# A nanobody against the Pam3 baseplate plug protein gp18

The target was the gp18 domain-containing baseplate plug protein of cyanophage Pam3.

Target sequence: MQAINLNPVPNQSIAFNVDGAYWQVHLFQSLAFVCADVTRNGVALVTGVRCFVGQPLIPYSYLSEPNFGNFVFDNEVDWRNFGTSCNLFYLEKKETEQFELLRLNGGASTV

Starting nanobody: QVQLQESGGGLVQAGGSLRLSCAASGSISNFLRMGWYRQAPGKLRELVAAIYLFSGTAYADSVKGRFTISRDNAKNTVYLQMNSLKAEDTAVYYCNARSLSREDPGEYWGQGTQVTVSS

Co-folded model of the target and the binder:
Amino acid sequence: MQAINLNPVPNQSIAFNVDGAYWQVHLFQSLAFVCADVTRNGVALVTGVRCFVGQPLIPYSYLSEPNFGNFVFDNEVDWRNFGTSCNLFYLEKKETEQFELLRLNGGASTV
Amino acid sequence: QVQLQESGGGLVQAGGSLRLSCAASGSISNFLRMGWYRQAPGKLRELVAAIYLFSGTAYADSVKGRFTISRDNAKNTVYLQMNSLKAEDTAVYYCNARSLSREDPGEYWGQGTQVTVSS
């Protein structure tokens, strides 16, 4: 997994290379929520998705056999805390799959 | 309903070392993040170190190179090795965990342990 450098501002666009692709992420405050636009190699994957802690930004259910990872915030999403207590991470495909399996197994079942 | 219990705090001379432990009452394998925050009198609580599900780590700039976070999943325990301690490291240290399970999401805190660094 790789940390994505964020600034503590209510609107930012960042571009970077990770996992063999060129990514663009636009984070912006819209009413009560931080929202995201995510583009991979010039292809928009999501537009205006609301950001919540632990929820991957890209809904893989809409993509056939994606060969890339996803993004996850590690704490309550608040632009004032970006780069300190609220950080965005890129999870590689294998890490994303493991993360999703752990979420499905929930604390109650623990299998 | 996860309980976190810190230990290993105390009084130490400047330049000394301490090892903090945080034991969880349940499996830590479901946690996205476990870590340590500290709060000195009159200051805001700040992140000291964090360890993530895939063994990624983060450190405050003030502790980089002196503190090391690690975990033992078999013991459901996270450790903070604090070396080369300074007076400015004096604070209450809190264990923190973030569970992202759909059934039991939330942030959990320990009660804190005092670390005091004397000159």

Residues are numbered sequentially along each chain, without an antibody numbering scheme. All structures and changes in binding described here were computed, not measured.

The starting nanobody engaged the target with all three CDR loops. CDR1 lay against target Asp74, Asn75 and Phe99. CDR2 covered the target's Met1, strand residues Phe89 and Leu91, and a helical face running from Glu95 to Leu102. CDR3 reached from target Val53 and Glu76 across to the loop around Gly106.

## Asn30 to Arg, Tyr52 to Met, Leu53 to Ile

In the binder, Asn30 grazed target Gly107 and Leu53 touched target Leu102. Tyr52 lay against target Met1, Asp74 and Phe89, hydrogen-bonding to the aspartate. The three substitutions made for a better predicted binder and were kept.

Met52 retained the tyrosine's neighbours without the hydrogen bond, Ile53 added target Phe99, and Arg30 reached target Leu102. Fuller burial of the helix's hydrophobic face may have outweighed the lost bond, though no single substitution could be credited.

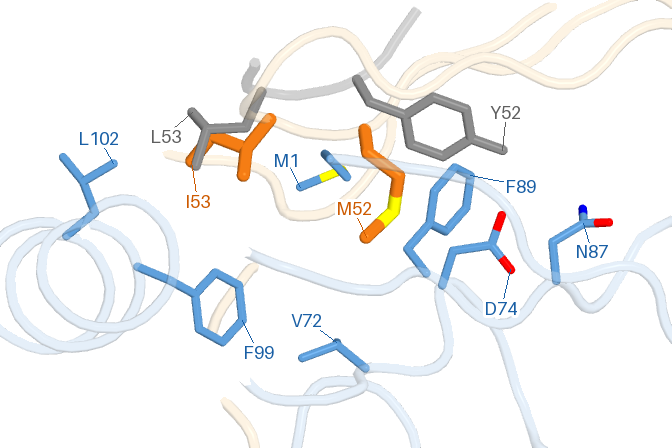
Tyr52 to Met and Leu53 to Ile near target Met1, Asp74, Phe89, Phe99 and Leu102, with old side chains gray, new ones orange and target residues blue. The close-ups each come from a single predicted structure, whose polar contacts are dashed; the description keeps to bonds found in a majority of the models.

## Leu32 to Phe, Arg98 to Met

Binder Leu32 rested against target Asp74 and Phe99, while Arg98 touched target Val53, hydrogen-bonded to Asn75 and paired with Glu76. With both replaced, binding was expected to weaken, and the mutant was dropped. It could not be placed reliably, so crowding at position 32 and lost polar bonds at 98 remained conjectures.

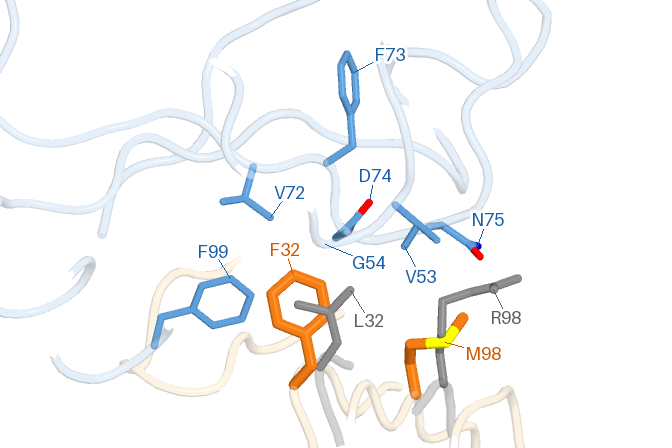
Leu32 to Phe and Arg98 to Met near target Val53, Asp74, Asn75 and Phe99.

## Leu100 to Val

Binder Leu100 contacted Phe99, Leu102 and Arg103 on the target helix. Compared with the best design so far, the computed outcome was negative for binding, and leucine stayed. No dependable pose emerged to show why.

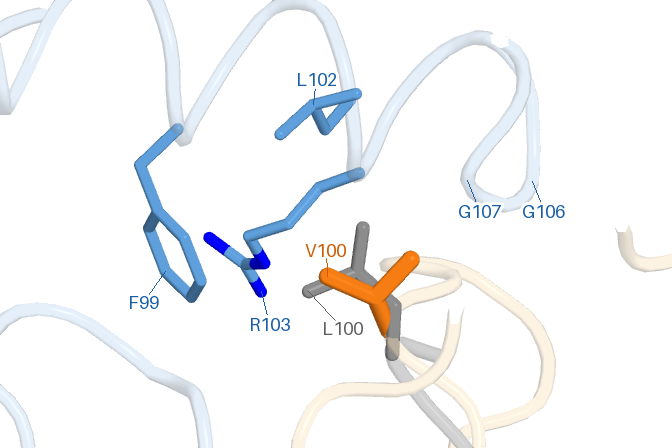
Leu100 to Val near target Phe99, Leu102 and Arg103.

## Leu100 to Val, Arg102 to Leu

This mutant paired the same shortening with replacement of binder Arg102, which lay against the like-charged target Arg103. Binding was expected to be weaker than for the best design so far. The pose was again uncertain, and removing the apparent repulsion had not rescued the valine.

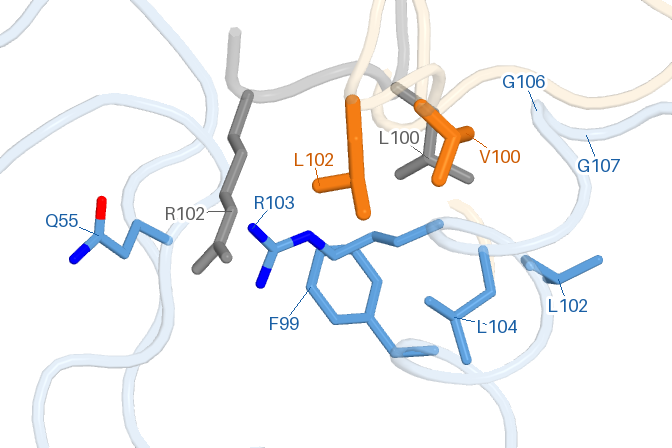
Leu100 to Val and Arg102 to Leu near target Phe99, Leu102 and Arg103.

## Arg30 to Leu, Glu107 to Arg

Binder Arg30 leaned on target Leu102, and Glu107 only brushed target Asn75. The substitutions reduced predicted affinity and were discarded. Without a trustworthy pose, the loss could not be traced to either.

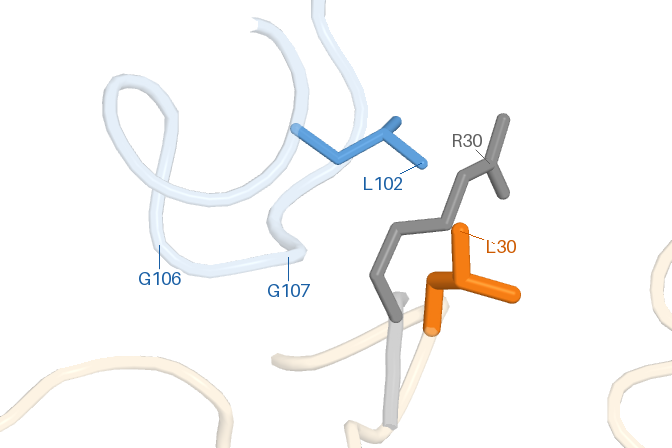
Arg30 to Leu near target Leu102, Gly106 and Gly107.

## Ala58 to Ile, Pro105 to Leu

Binder Ala58 and Pro105 made only glancing contact, with target Asn87 and Val53 respectively. The pair made for a far better predicted binder and was carried forward.

Ile58 settled against target Asn87 and Phe89, whereas Leu105 found no consistent partner. The larger hydrophobic side chain at 58 plausibly covered exposed strand surface, although removing the proline may also have relaxed CDR3.

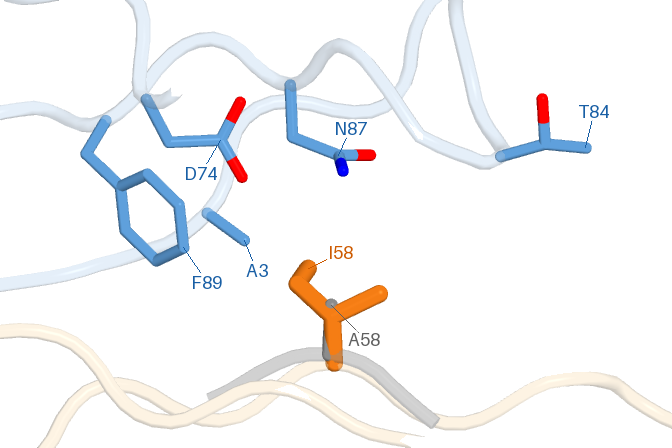
Ala58 to Ile near target Asn87 and Phe89.

## Met52 to Phe, Arg98 to Trp

Binder Met52 lay against target Met1, Asp74 and Phe89, and Arg98 touched target Val53 and bonded to Asn75. With aromatics at both positions, binding was expected to weaken sharply, and neither was kept.

No reliable pose was found. Since position 52 had earlier accommodated tyrosine, suspicion fell more on the loss of Arg98.

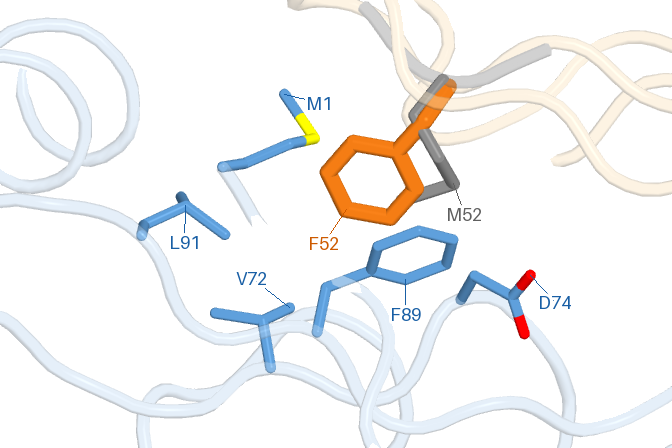
Met52 to Phe near target Met1, Asp74 and Phe89.

## Asp104 to Tyr

Binder Asp104 had no persistent contact with the target. The computed outcome was essentially flat for binding, and aspartate stayed. Tyrosine found no partner either, suggesting that the position lay outside the interface.

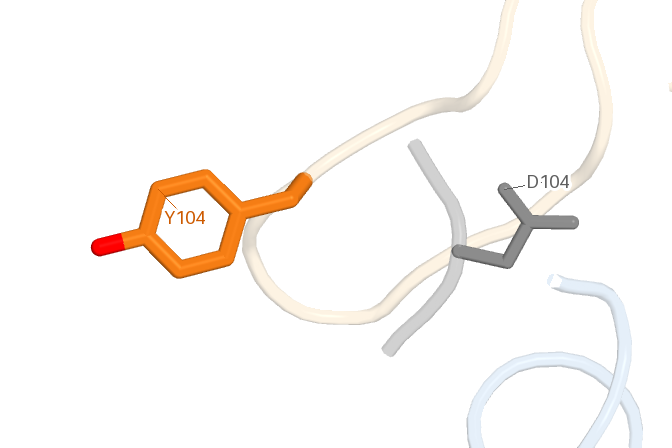
Asp104 to Tyr, with the old binder laid onto the new pose and no target residue close enough to draw.

## Gly56 to Thr

Binder Gly56 skimmed target Met1 and Phe89. The threonine mutant was expected to bind more strongly and became the best design so far.

Thr56 nestled against both residues and hydrogen-bonded to the Met1 backbone. Carrying both a methyl and a hydroxyl, it seemed well matched to a spot where nonpolar side chains adjoined exposed backbone.

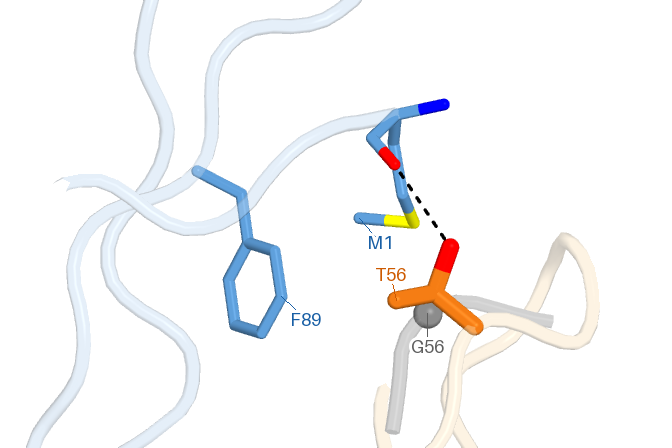
Gly56 to Thr near target Met1 and Phe89.

## Ser99 to Ala, Leu100 to Val

Binder Ser99 had no lasting target contact, while Leu100 still touched target Phe99, Leu102 and Arg103. The substitutions enhanced predicted affinity, and both were retained.

Ala99 remained out of contact, and Val100 kept target Phe99 and Leu102. In CDR1, Ser29 and Arg30 gained hydrogen bonds to the backbone of target Ser109 and Gly107 respectively, perhaps through a subtle reseating of the loops. Valine had fared worse before, so its effect apparently depended on Ala99 or the intervening substitutions.

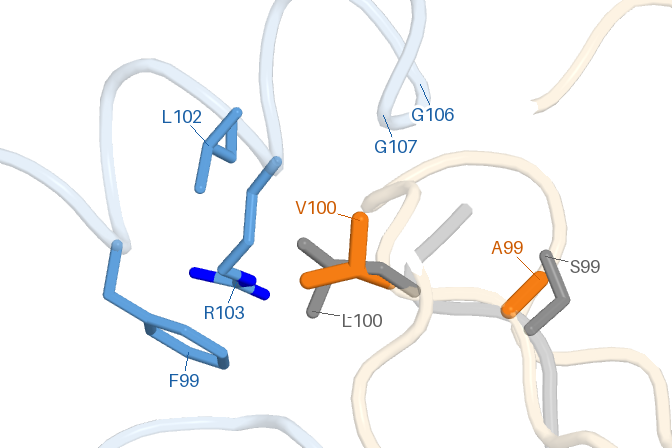
Ser99 to Ala and Leu100 to Val near target Phe99, Leu102 and Arg103.

## Arg30 to Ser, Thr56 to Asn

Binder Arg30 now touched target Leu102 and Gly107, and Thr56 held target Met1 and Phe89. The pair made for a worse predicted binder and was set aside.

Both positions kept their hydrogen bonds to the target backbone, but Ser30 lost its packing and Asn56 lost target Phe89. The nonpolar contacts therefore appeared to matter in their own right.

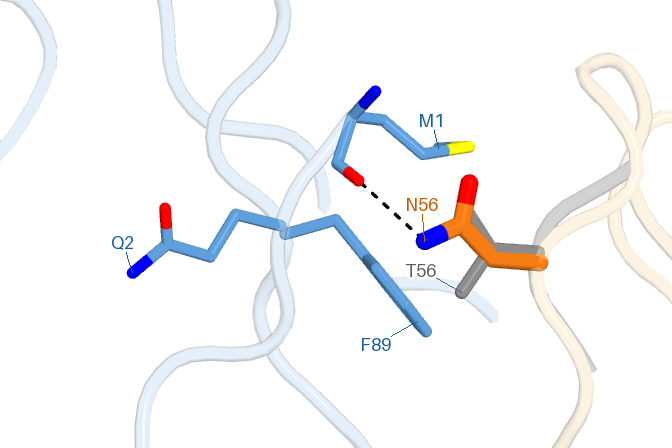
Thr56 to Asn near target Met1 and Phe89.

## Glu107 to Leu

Binder Glu107 sat at the fringe, just reaching target Asn75. With leucine there, binding was expected to weaken, so glutamate stayed.

Leu107 made no steady contact, while binder Ser29 lost a bond to target Gly107 and binder Leu105 left target Val53. The glutamate may have supported the loops indirectly.

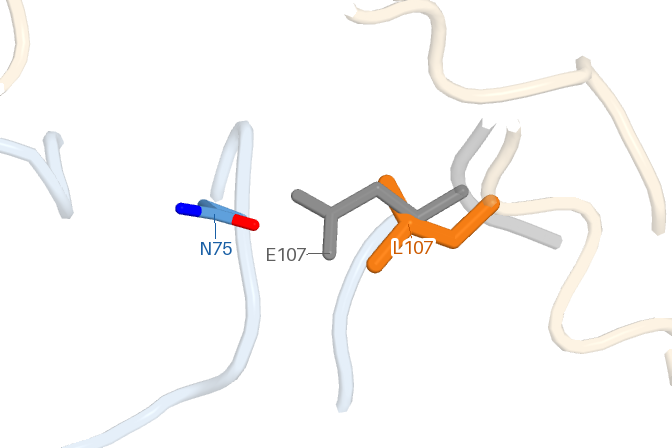
Glu107 to Leu near target Asn75.

## Leu32 to Pro, Ile53 to Thr

Binder Leu32 contacted target Asp74 and Phe99, and Ile53 bridged target Met1, Phe99 and Leu102. The computed outcome was strongly negative for binding, and the mutant was rejected.

The nanobody shifted. Pro32 exchanged target Asp74 for Leu102, Thr53 kept only faint contacts, and binder Ser29 lost its bonds to the target backbone. Smaller side chains probably left the hydrophobic centre underfilled, and proline may have distorted CDR1.

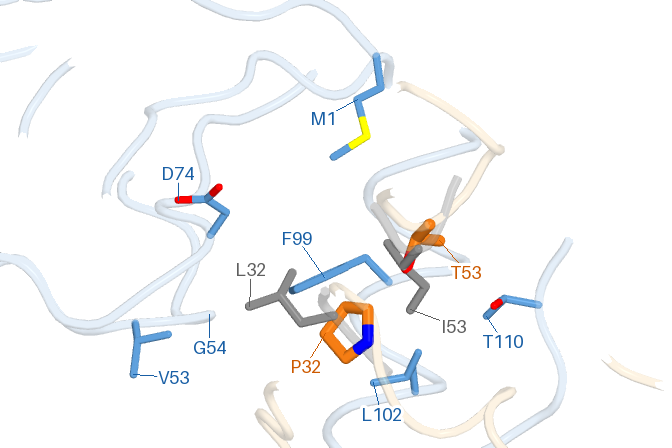
Leu32 to Pro and Ile53 to Thr near target Met1, Asp74, Phe99 and Leu102.

## Arg30 to Ser, Met52 to Thr

Binder Arg30 lay along target Leu102 and Gly107, and Met52 spanned target Met1, Asp74 and Phe89. Binding was expected to fall below that of the best design so far, which was retained.

Ser30 added a hydrogen bond to target Gly107 but lost Leu102, and Thr52 fell short of target Asp74. Binder Ser29 also lost bonds. Reduced reach at either position could have been responsible.

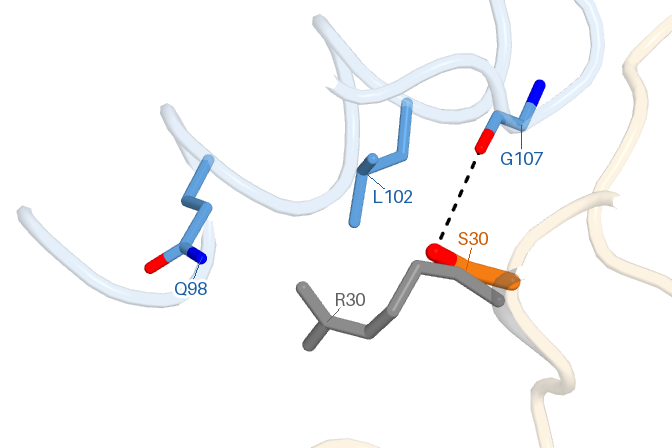
Arg30 to Ser near target Leu102 and Gly107.

## Ser27 to Gly, Arg30 to Glu

Binder Ser27 grazed target Ala108, while Arg30 contacted target Leu102 and Gly107. The substitutions were roughly neutral for predicted affinity and were not adopted.

Gly27 gained a backbone bond to target Ser109 as binder Ser29 lost its bond there. Glu30 reproduced the arginine's contacts, suggesting that length counted for more than charge at this position.

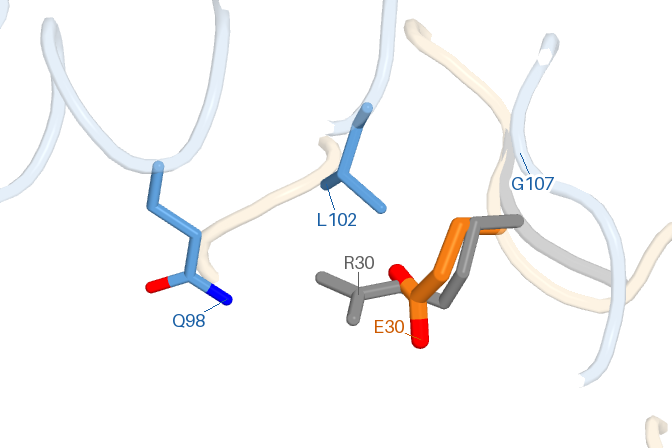
Arg30 to Glu near target Gln98, Leu102 and Gly107.

## Arg98 to Leu

Binder Arg98 touched target Val53 and hydrogen-bonded to Asn75. Leucine made for a far worse predicted binder and was discarded.

Leu98 scarcely reached target Asp74 and Asn75, and CDR1 lost contacts too. This polar, acidic patch probably needed a long, positively charged hydrogen-bond donor, consistent with the earlier mutants bearing methionine or tryptophan here.

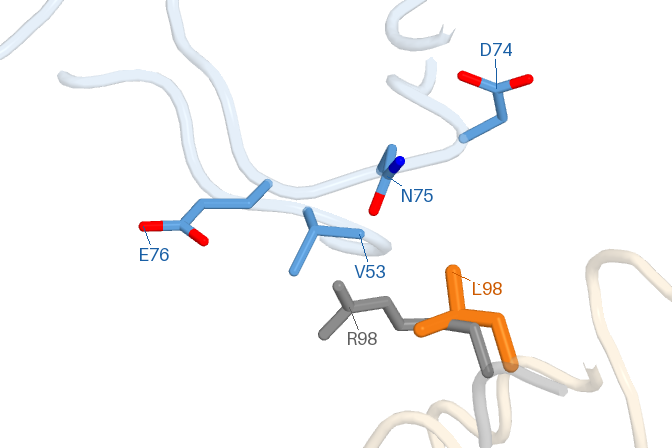
Arg98 to Leu near target Val53, Asp74, Asn75 and Glu76.

## Phe54 to Asn, Thr56 to Trp

Binder Phe54 sat among target Met1, Leu91, Glu95, Gln98 and Phe99, with Thr56 bonded to the Met1 backbone nearby. With both replaced, binding was expected to weaken greatly, and neither substitution was kept.

Asn54 retained only target Met1. Trp56 touched target Ala3 and Phe89 but gave up the hydrogen bond, and its ring apparently could not compensate for the vacated site.

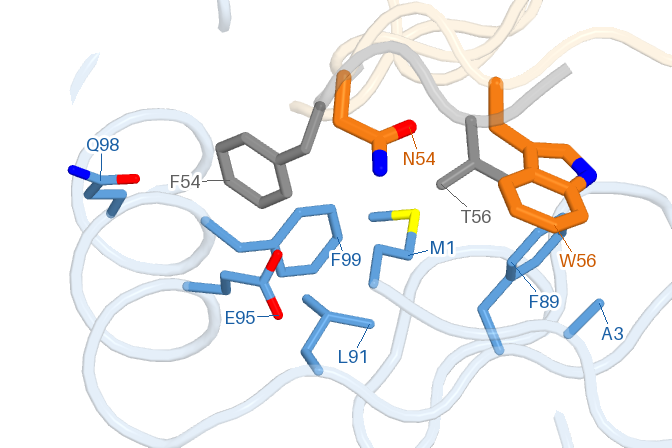
Phe54 to Asn and Thr56 to Trp near target Met1, Ala3, Phe89, Leu91 and Phe99.

## Phe54 to Val

Here binder Phe54 alone was replaced, in its site between the target's strand and helix. The computed outcome was strongly negative for binding, and phenylalanine stayed.

Val54 reached only target Met1, and CDR1 lost bonds to the target backbone. Hydrophobic character was seemingly insufficient without the ring's size.

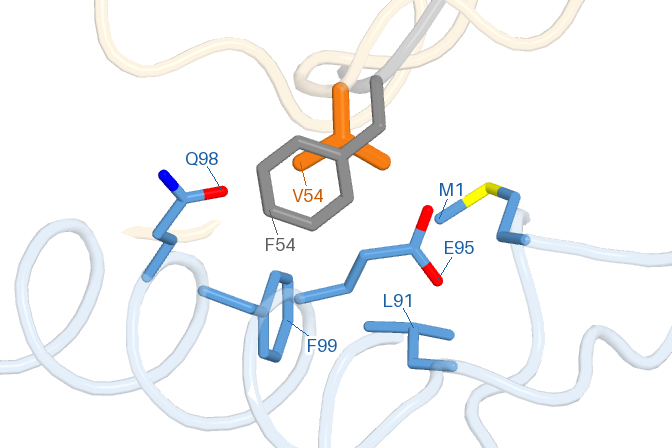
Phe54 to Val near target Met1, Leu91, Glu95, Gln98 and Phe99.

## What the target wanted

The best design overall carried Arg30, Met52, Ile53, Thr56, Ile58, Ala99, Val100 and Leu105. It had a confidently modelled interface and was predicted to bind far better than the starting nanobody.

Final nanobody: QVQLQESGGGLVQAGGSLRLSCAASGSISRFLRMGWYRQAPGKLRELVAAIMIFSTTIYADSVKGRFTISRDNAKNTVYLQMNSLKAEDTAVYYCNARAVSREDLGEYWGQGTQVTVSS

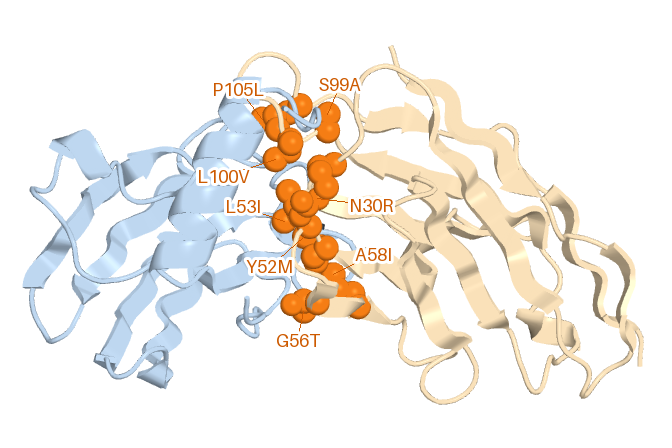
The whole final complex, with the target pale blue, the binder pale orange and side chains that differ from the start as orange spheres.

The predictions favored two binder anchors: a large aromatic at 54, between target Leu91 and Phe99, and arginine at 98, beside target Asn75. Around them, they favored hydrophobic side chains at binder positions 32, 53 and 100 over target Phe99 and Leu102, and Met52, Thr56 and Ile58 over target Phe89. At the edge, a long side chain at binder position 30, of either charge, suited target Leu102, while CDR1 bonded to the backbone of target Gly107 and Ser109.

The predictions disfavored shrinking binder Phe54, making position 98 nonpolar, or replacing Glu107 despite its slight contact. Mutants with short polar residues at 30, 52 or 53 also fared worse, though always alongside another substitution. Bulk at 104, away from the target, offered no predicted gain.